The nanobody covers a patch of short strands and their connecting loops on a PAAR domain-containing protein from Pluralibacter gergoviae. The surface mixes polar and charged side chains with a few hydrophobic ones and some exposed backbone. All structures and binding effects described here are computed, and none has been measured.

Target sequence: MPAIICLGDVTTHGGEIVSVSSTMFIDGIQVALIGDIVSCPIHGSNKIIEGAISTQENGMAVVVENCLTECGSKVISLQHHALVEE

Starting nanobody (VHH): QVQLVESGGGLVQPGGRLRLSCAASGFTSSIIVMQWYRQSPGTERELVAAIVIYNGITDYGDSVKGRFTISRDNAKTTVYLEMNSLKPEDTATYYCSATVRRRLYWGRGTQVTVSS

Modelled complex:
């Protein structure tokens, strides 16, 4: 399963997930759902538009690595990369 | 001291080729994504290409798809931009950037000029 995306994770455009609406946490960090907000340094605030169909909260899919945002960026997990650094 | 150093820019004729390099050094945390952006005078900085360092996933701006290729050096934190079929519209300062944790670092840029 691809890495689950959480608040503060980044995008291929150098952006960051800045607002999330779920009640789920991974290692104390709130999980992102479709419709949650990224801040892109080039394109401004926009929404995450893809998620994993199999995993939902209140009908909104959980966002996983490589899901698209409205501005065309892809979301990338910081949690996964921190483990790879070691 | 963290650095992003671009190289390979220059003057080239339309239809020509260039290869840009960006060498990253001095970073104590892993680089997550490296990007190429470009900017012409009077325009917004636009994404050219991005590569996720650990798995090689790429992203390209619409205006360069099929003509430019981003790649990485697995042994070092260096990325390349192969630019083919260059057009006058590609004339810009090309900036390397790196996403490290939640911070975006920029290089100083290298000039690419496409003209006869």
């Amino acid at each position: 399963m691809p890495a689950i995306i959480c608040l503060g994770d980044v995008t291929t455009h150098g952006g960051e997930i800045v607002s999330v609406s779920s009640t789920m946490f991974i290692d104390g960090i709130q999980v992102a759902l479709i419709g949650d907000i990224v801040s892109c340094p080039i394109h401004g605030s926009n929404k995450i538009i893809e998620g994993a169909i199999s995993t939902q909260e209140n009908g909104m899919a959980v966002v996983v690595e490589n899901c698209l945002t409205e501005c065309g960026s892809k979301v990338i997990s910081l949690q996964h990369h921190a483990l790879v650094e070691e | 001291q963290v650095q992003l150093v671009e190289s390979g820019g220059g003057l080239v004729q339309p239809g020509g080729r260039l290869r840009l390099s960006c060498a990253a050094s001095g970073f104590t945390s892993s680089i997550i994504v490296m990007q190429w952006y470009r900017q012409s005078p009077g325009t917004e900085r636009e994404l050219v290409a991005a590569i996720v360092i650990y798995n090689g996933i790429t992203d390209y701006g619409d205006s360069v798809k099929g003509r430019f290729t981003i790649s990485r050096d697995n042994a070092k934190t260096t990325v390349y931009l192969e630019m083919n079929s260059l057009k006058p519209e590609d004339t810009a300062t090309y900036y390397c950037s790196a996403t490290v944790r939640r911070r975006l670092y920029w290089g100083r840029g290298t000039q690419v000029t496409v003209s006869s």

Numbering is sequential along each chain rather than by an antibody scheme. At the start, the binder's CDR1 and nearby framework meet the target's T12–H13 loop, CDR2 runs past target E65, K74, I76 and H80, and CDR3 lies over target V10, G14, E16 and L78. Each round mutates the parent sequence, meaning the best design so far.

## Round 1: V33G+I57V

One would expect the V33G+I57V variant to bind far more weakly than the parent sequence. Binder V33 in CDR1 rests against target T12, while I57 in CDR2 grazes target N66 and K74. The variant has no reliable pose. Glycine could leave a gap over T12 and loosen the backbone, but the two mutations can't be separated. Both are dropped.

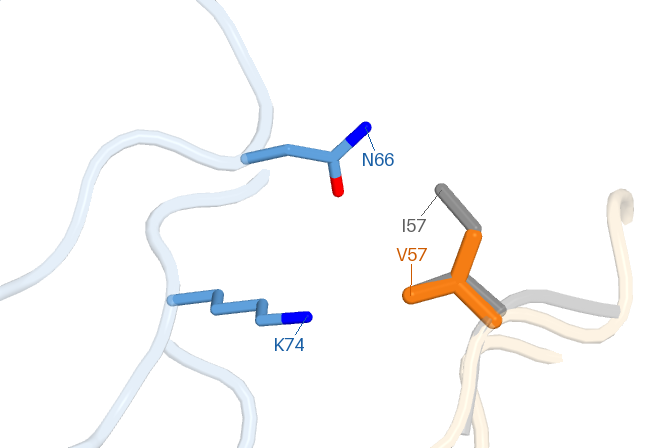
I57V beside target N66 and K74, with the old side chain in gray, the new one in orange and target residues in blue. The close-ups each come from a single predicted structure, whose polar contacts are dashed; the text goes by what most predictions agree on, which may be fewer bonds.

## Round 2: R102H+L104N

The predicted consequence of R102H+L104N is stronger binding. In CDR3, R102 forms a salt bridge with target E16, hydrogen-bonds to the backbone of G8 and leans on L78, whereas H102 only brushes E16. N104, however, keeps the leucine's contact with target G14 and adds a hydrogen bond to its backbone. Binder I32, T99 and R101 also pick up packing on target V10, G14 and L78, respectively. Together these gains apparently outweigh the salt bridge, and both mutations enter the parent sequence.

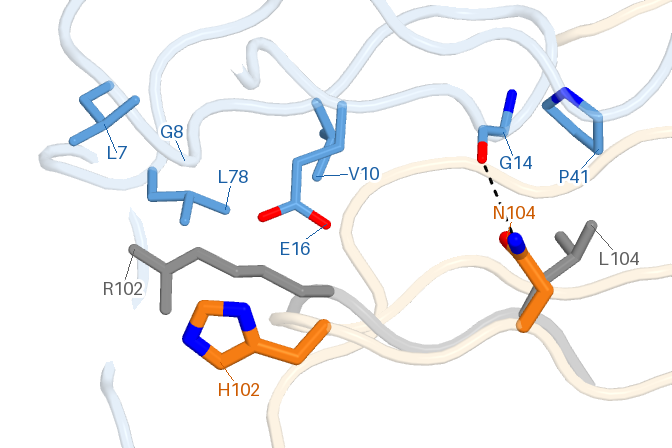
R102H+L104N near target G8, G14, E16 and L78.

## Round 3: V52A

Carrying V52A, the binder is predicted to attach more firmly. Alanine still touches target I76, as valine does, and its neighbors gain contacts: binder N55 hydrogen-bonds to target E65, and I57 packs against E65 and I76. The smaller side chain probably lets CDR2 settle closer. V52A is carried forward.

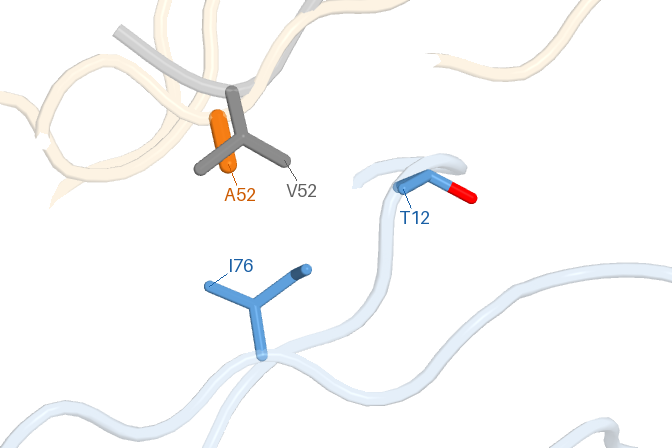
V52A with target T12 and I76.

## Round 4: V100I

With V100I, the modelled binder holds the target less firmly. Valine just reaches target V10 and isoleucine makes no lasting contact, so the effect looks indirect. Binder T99 loses target G14 and R101 loses L78. H102, which by now hydrogen-bonds to target E16, swaps that bond for one to the G8 backbone, plus packing on E16 and L78. The extra bulk seems to shift CDR3 unfavorably, and V100 stays.

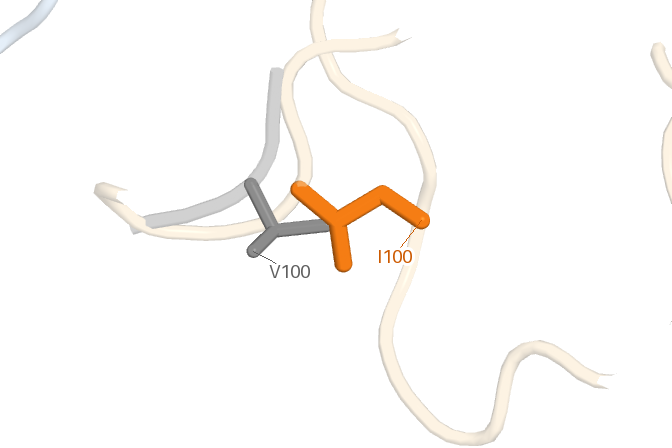
V100I, with no target residue close enough to be drawn.

## Round 5: D59K

Compared with the parent sequence, D59K should bind far more weakly, by prediction. Binder D59 hydrogen-bonds to target T12 and H13 and packs against T12. With lysine, no dependable complex emerges. A long, positive side chain is a poor substitute for a short hydrogen-bond acceptor, and nearby target K74 may repel it. D59 remains.

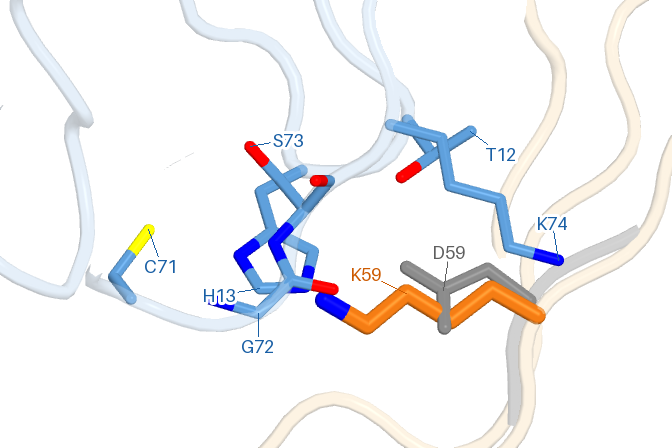
D59K laid onto the parent's pose, near target T12, H13 and K74.

## Round 6: N55W

N55W results in much weaker computed binding. Binder N55 hydrogen-bonds to target E65, while tryptophan gives that up and lies against target H80. The aromatic contact appears to be poor compensation for losing a compact partner for the glutamate. The mutation is discarded.

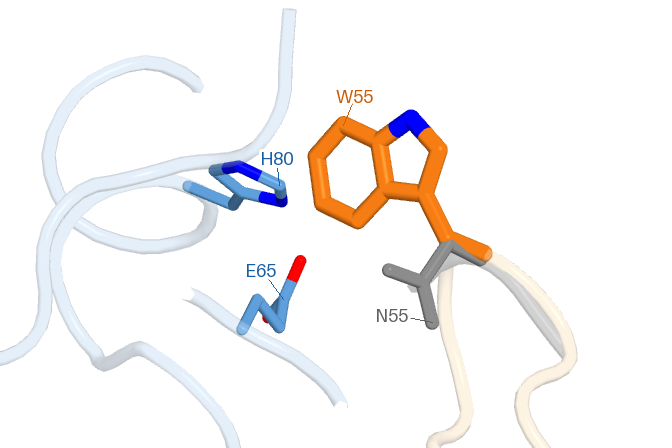
N55W with target E65 and H80.

## Round 7: A52V+Y54R+I57V+T99Y

Carrying A52V+Y54R+I57V+T99Y, the binder is expected to attach far less firmly. In the parent, A52 touches target I76, Y54 touches H80, I57 spans E65, N66 and I76, and T99 covers V10 and G14. The variant can't be placed with confidence. A52V undoes an earlier gain and tyrosine may crowd position 99, but no single mutation can be blamed. None is kept.

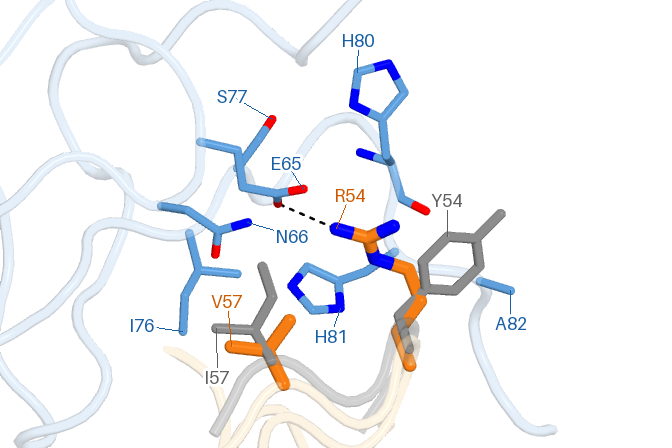
The Y54R+I57V part of the variant, near target E65, N66, I76 and H80.

## Round 8: A50L

With A50L, the predicted hold on the target is much weaker. Binder A50 sits directly against target T12, and leucine leaves the complex without a well-defined pose. There is probably room for a methyl group here and little else, so alanine stays.

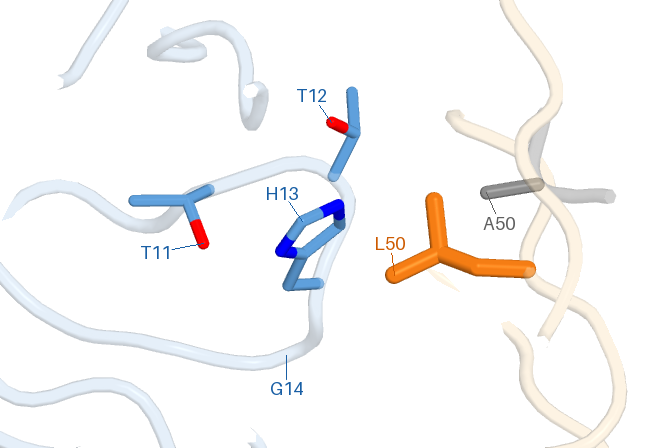
A50L beside target T11, T12, H13 and G14.

## Round 9: Y54R+D59N

One would expect Y54R+D59N to bind far more weakly than the parent sequence. The contacts don't explain it: binder R54 keeps the tyrosine's packing on target H80 and adds H81, and N59 retains the hydrogen bonds to target T12 and H13. Losing the negative charge at 59 may matter, though this pair can't establish that. The parent is unchanged.

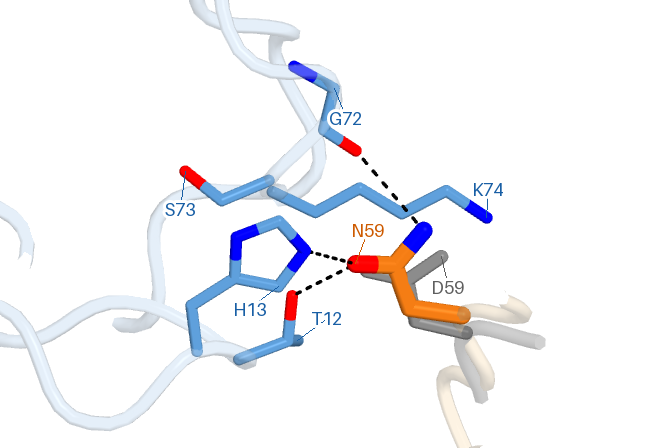
D59N with target T12, H13 and K74.

## Round 10: N104L

The modelled consequence of N104L is weakened binding. Restoring the original leucine removes the hydrogen bond to the backbone of target G14 and leaves only glancing contact with G14 and P41. This isolates one half of round 2 and suggests that exposed backbone here is better served by an amide than by a hydrocarbon. N104 is retained.

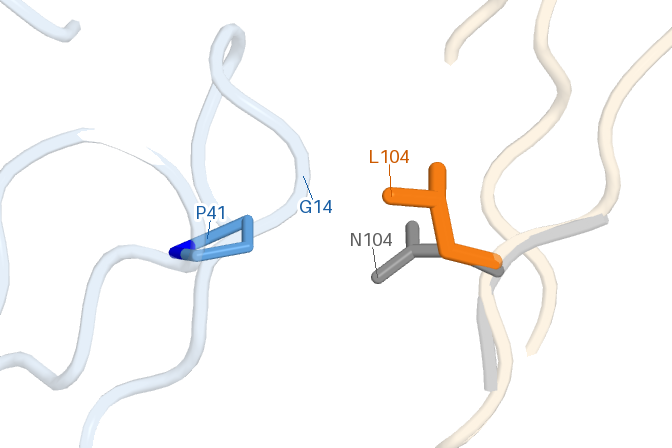
N104L next to target G14 and P41.

## Round 11: N55K+D59Y

Carrying N55K+D59Y, the binder is predicted to attach much less firmly. The mutations replace the binder's hydrogen-bond partners for target E65, T12 and H13, and no convincing pose remains. Lysine might look attractive near a glutamate, but any benefit can't be judged with a bulky ring arriving at 59. Both are dropped.

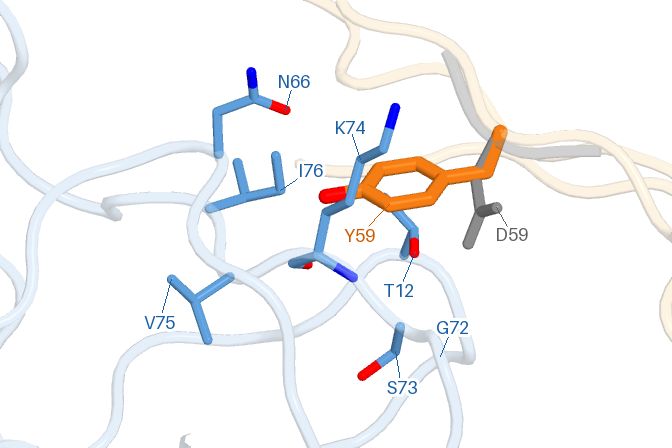
D59Y laid onto the parent's pose, near target T12, N66, K74 and I76.

## Round 12: Q35Y+A52M+D59Q+R101E

With Q35Y+A52M+D59Q+R101E, the computed grip is far weaker. Binder Q35 and D59 normally hydrogen-bond to the target's T12–H13 loop, with Q35 reaching the T12 backbone, while A52 packs on target I76 and R101 on L78. The variant's position is too uncertain to read new contacts. Enlarging three interface side chains could crowd the site, and the charge reversal at 101 adds another unknown. The parent sequence stands.

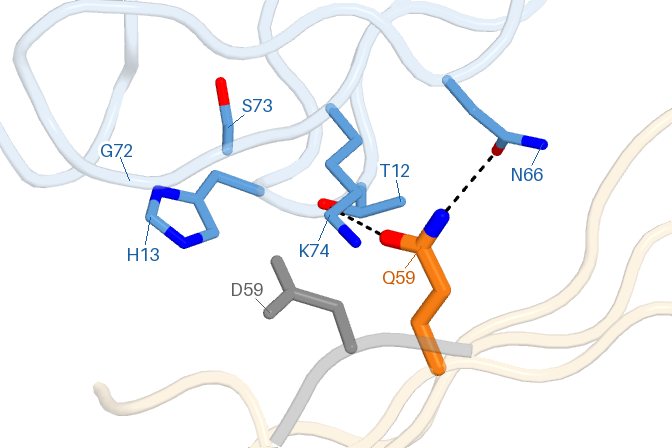
D59Q near target T12, H13 and K74.

## Round 13: I57T

The I57T variant is expected to bind more weakly than its parent. Binder I57 packs across target E65, N66 and I76. Threonine gains a hydrogen bond to N66 but no longer packs on the other two. Broad hydrophobic contact seems to be worth more here than the new polar bond, so I57 stays.

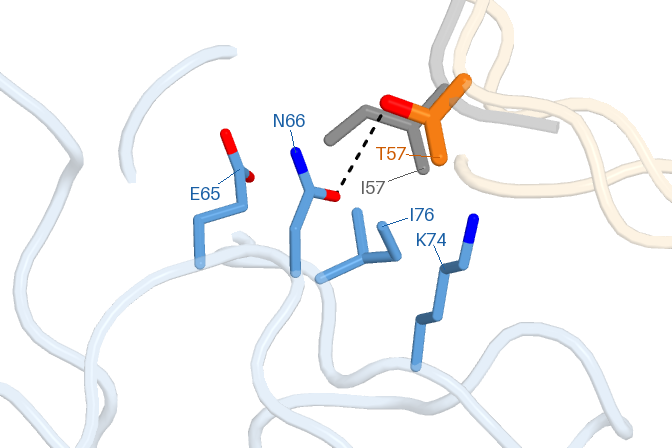
I57T with target E65, N66, K74 and I76.

## Round 14: Y54A+I57N

Y54A+I57N leads to much weaker predicted binding. Binder A54 loses the tyrosine's contact with target H80, and N57 only skims N66 instead of spanning E65, N66 and I76. Farther away, binder N104 loses its packing on target G14. Stripping contact from two CDR2 positions is the likely cause, although their shares are unknown. Neither mutation is kept.

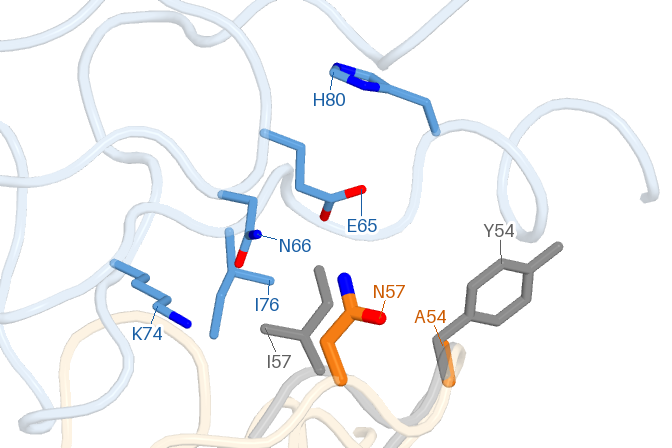
Y54A+I57N near target E65, N66, I76 and H80.

## Round 15: I32A+Y54R+T58Y+R101P

Carrying I32A+Y54R+T58Y+R101P, the binder is predicted to attach more firmly. Binder R54 trades the tyrosine's packing on target H80 for a salt bridge with E65. Y58 keeps the backbone hydrogen bond to target K74, and P101 keeps the contact with L78, perhaps stiffening CDR3 too. A32 only lightly touches target V10, I76 and L78, where isoleucine packs against them.

The salt bridge is a tempting explanation, but Y54R also appears in two much weaker variants, and in round 9 it forms no such bridge. The credit belongs to the combination, which becomes the parent sequence.

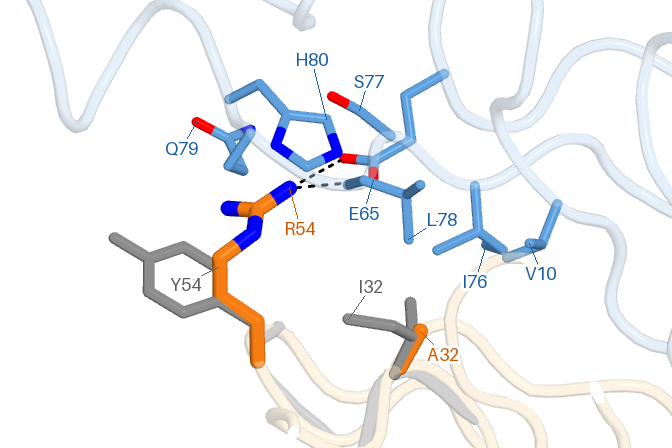
I32A+Y54R with target V10, E65, I76, L78 and H80.

## Round 16: V33A+Y58T+T99N+H102R

With V33A+Y58T+T99N+H102R, the modelled binder holds on far less firmly. In the parent, V33 packs on target T12 and I76, Y58 bonds to K74 through its backbone, T99 covers V10 and G14, and H102 hydrogen-bonds to E16. The variant yields no trustworthy pose. Lost packing at 33 and 99 is plausible but unproven, and all four mutations are discarded.

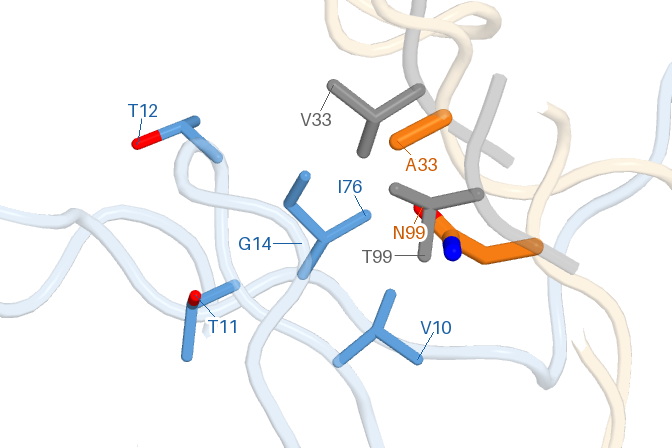
The V33A+T99N part of the variant, near target V10, T12, G14 and I76.

## Round 17: Y58T

One would expect Y58T to bind about as tightly as the parent sequence. Both residues make the same hydrogen bond to target K74 through the binder's backbone, which likely makes the side chain unimportant. That suggests position 58 drives neither the gain in round 15 nor the loss in round 16. With no clear improvement, Y58 stays.

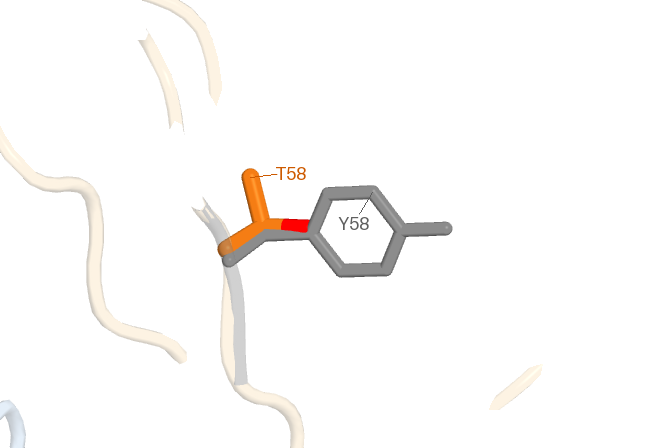
Y58T, with no target residue near enough to be shown.

## The resulting design

The best design overall comes from round 15. It carries I32A+V52A+Y54R+T58Y+R101P+R102H+L104N, has a confidently modelled interface, and is predicted to bind far better than the starting nanobody.

Final sequence: QVQLVESGGGLVQPGGRLRLSCAASGFTSSIAVMQWYRQSPGTERELVAAIAIRNGIYDYGDSVKGRFTISRDNAKTTVYLEMNSLKPEDTATYYCSATVPHRNYWGRGTQVTVSS

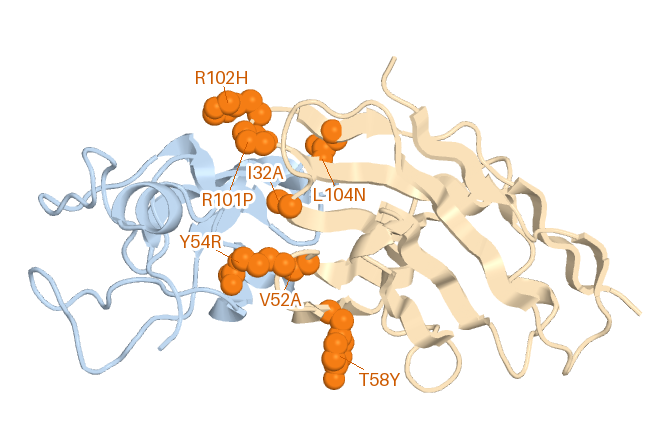
The whole final complex, with the target in pale blue, the binder in pale orange and side chains that differ from the start as orange spheres.

## What this target wants

The predictions favor a close fit around the target's T12–H13 loop. Binder V33 and a small A50 pack on T12, while Q35, Y37 and D59 supply hydrogen bonds to the loop. Aspartate is the preferred choice at 59: every variant replacing it fares far worse, though only lysine is tested alone.

Around target E65, N66 and I76, they favor a small residue at binder position 52, a hydrophobic isoleucine at 57 and a compact hydrogen-bond donor at 55. Arginine at 54 can pair with E65, but its support comes from just one combination. Position 58 works through its backbone and accepts threonine or tyrosine.

In CDR3, the favored arrangement has T99 over target V10 and G14, P101 against L78, H102 bonded to E16 and a polar N104 bonded to the G14 backbone.

The predictions argue against extra bulk at binder positions 50, 52, 55 and 100, positive charge at 59, a short polar side chain at 57 and leucine at 104.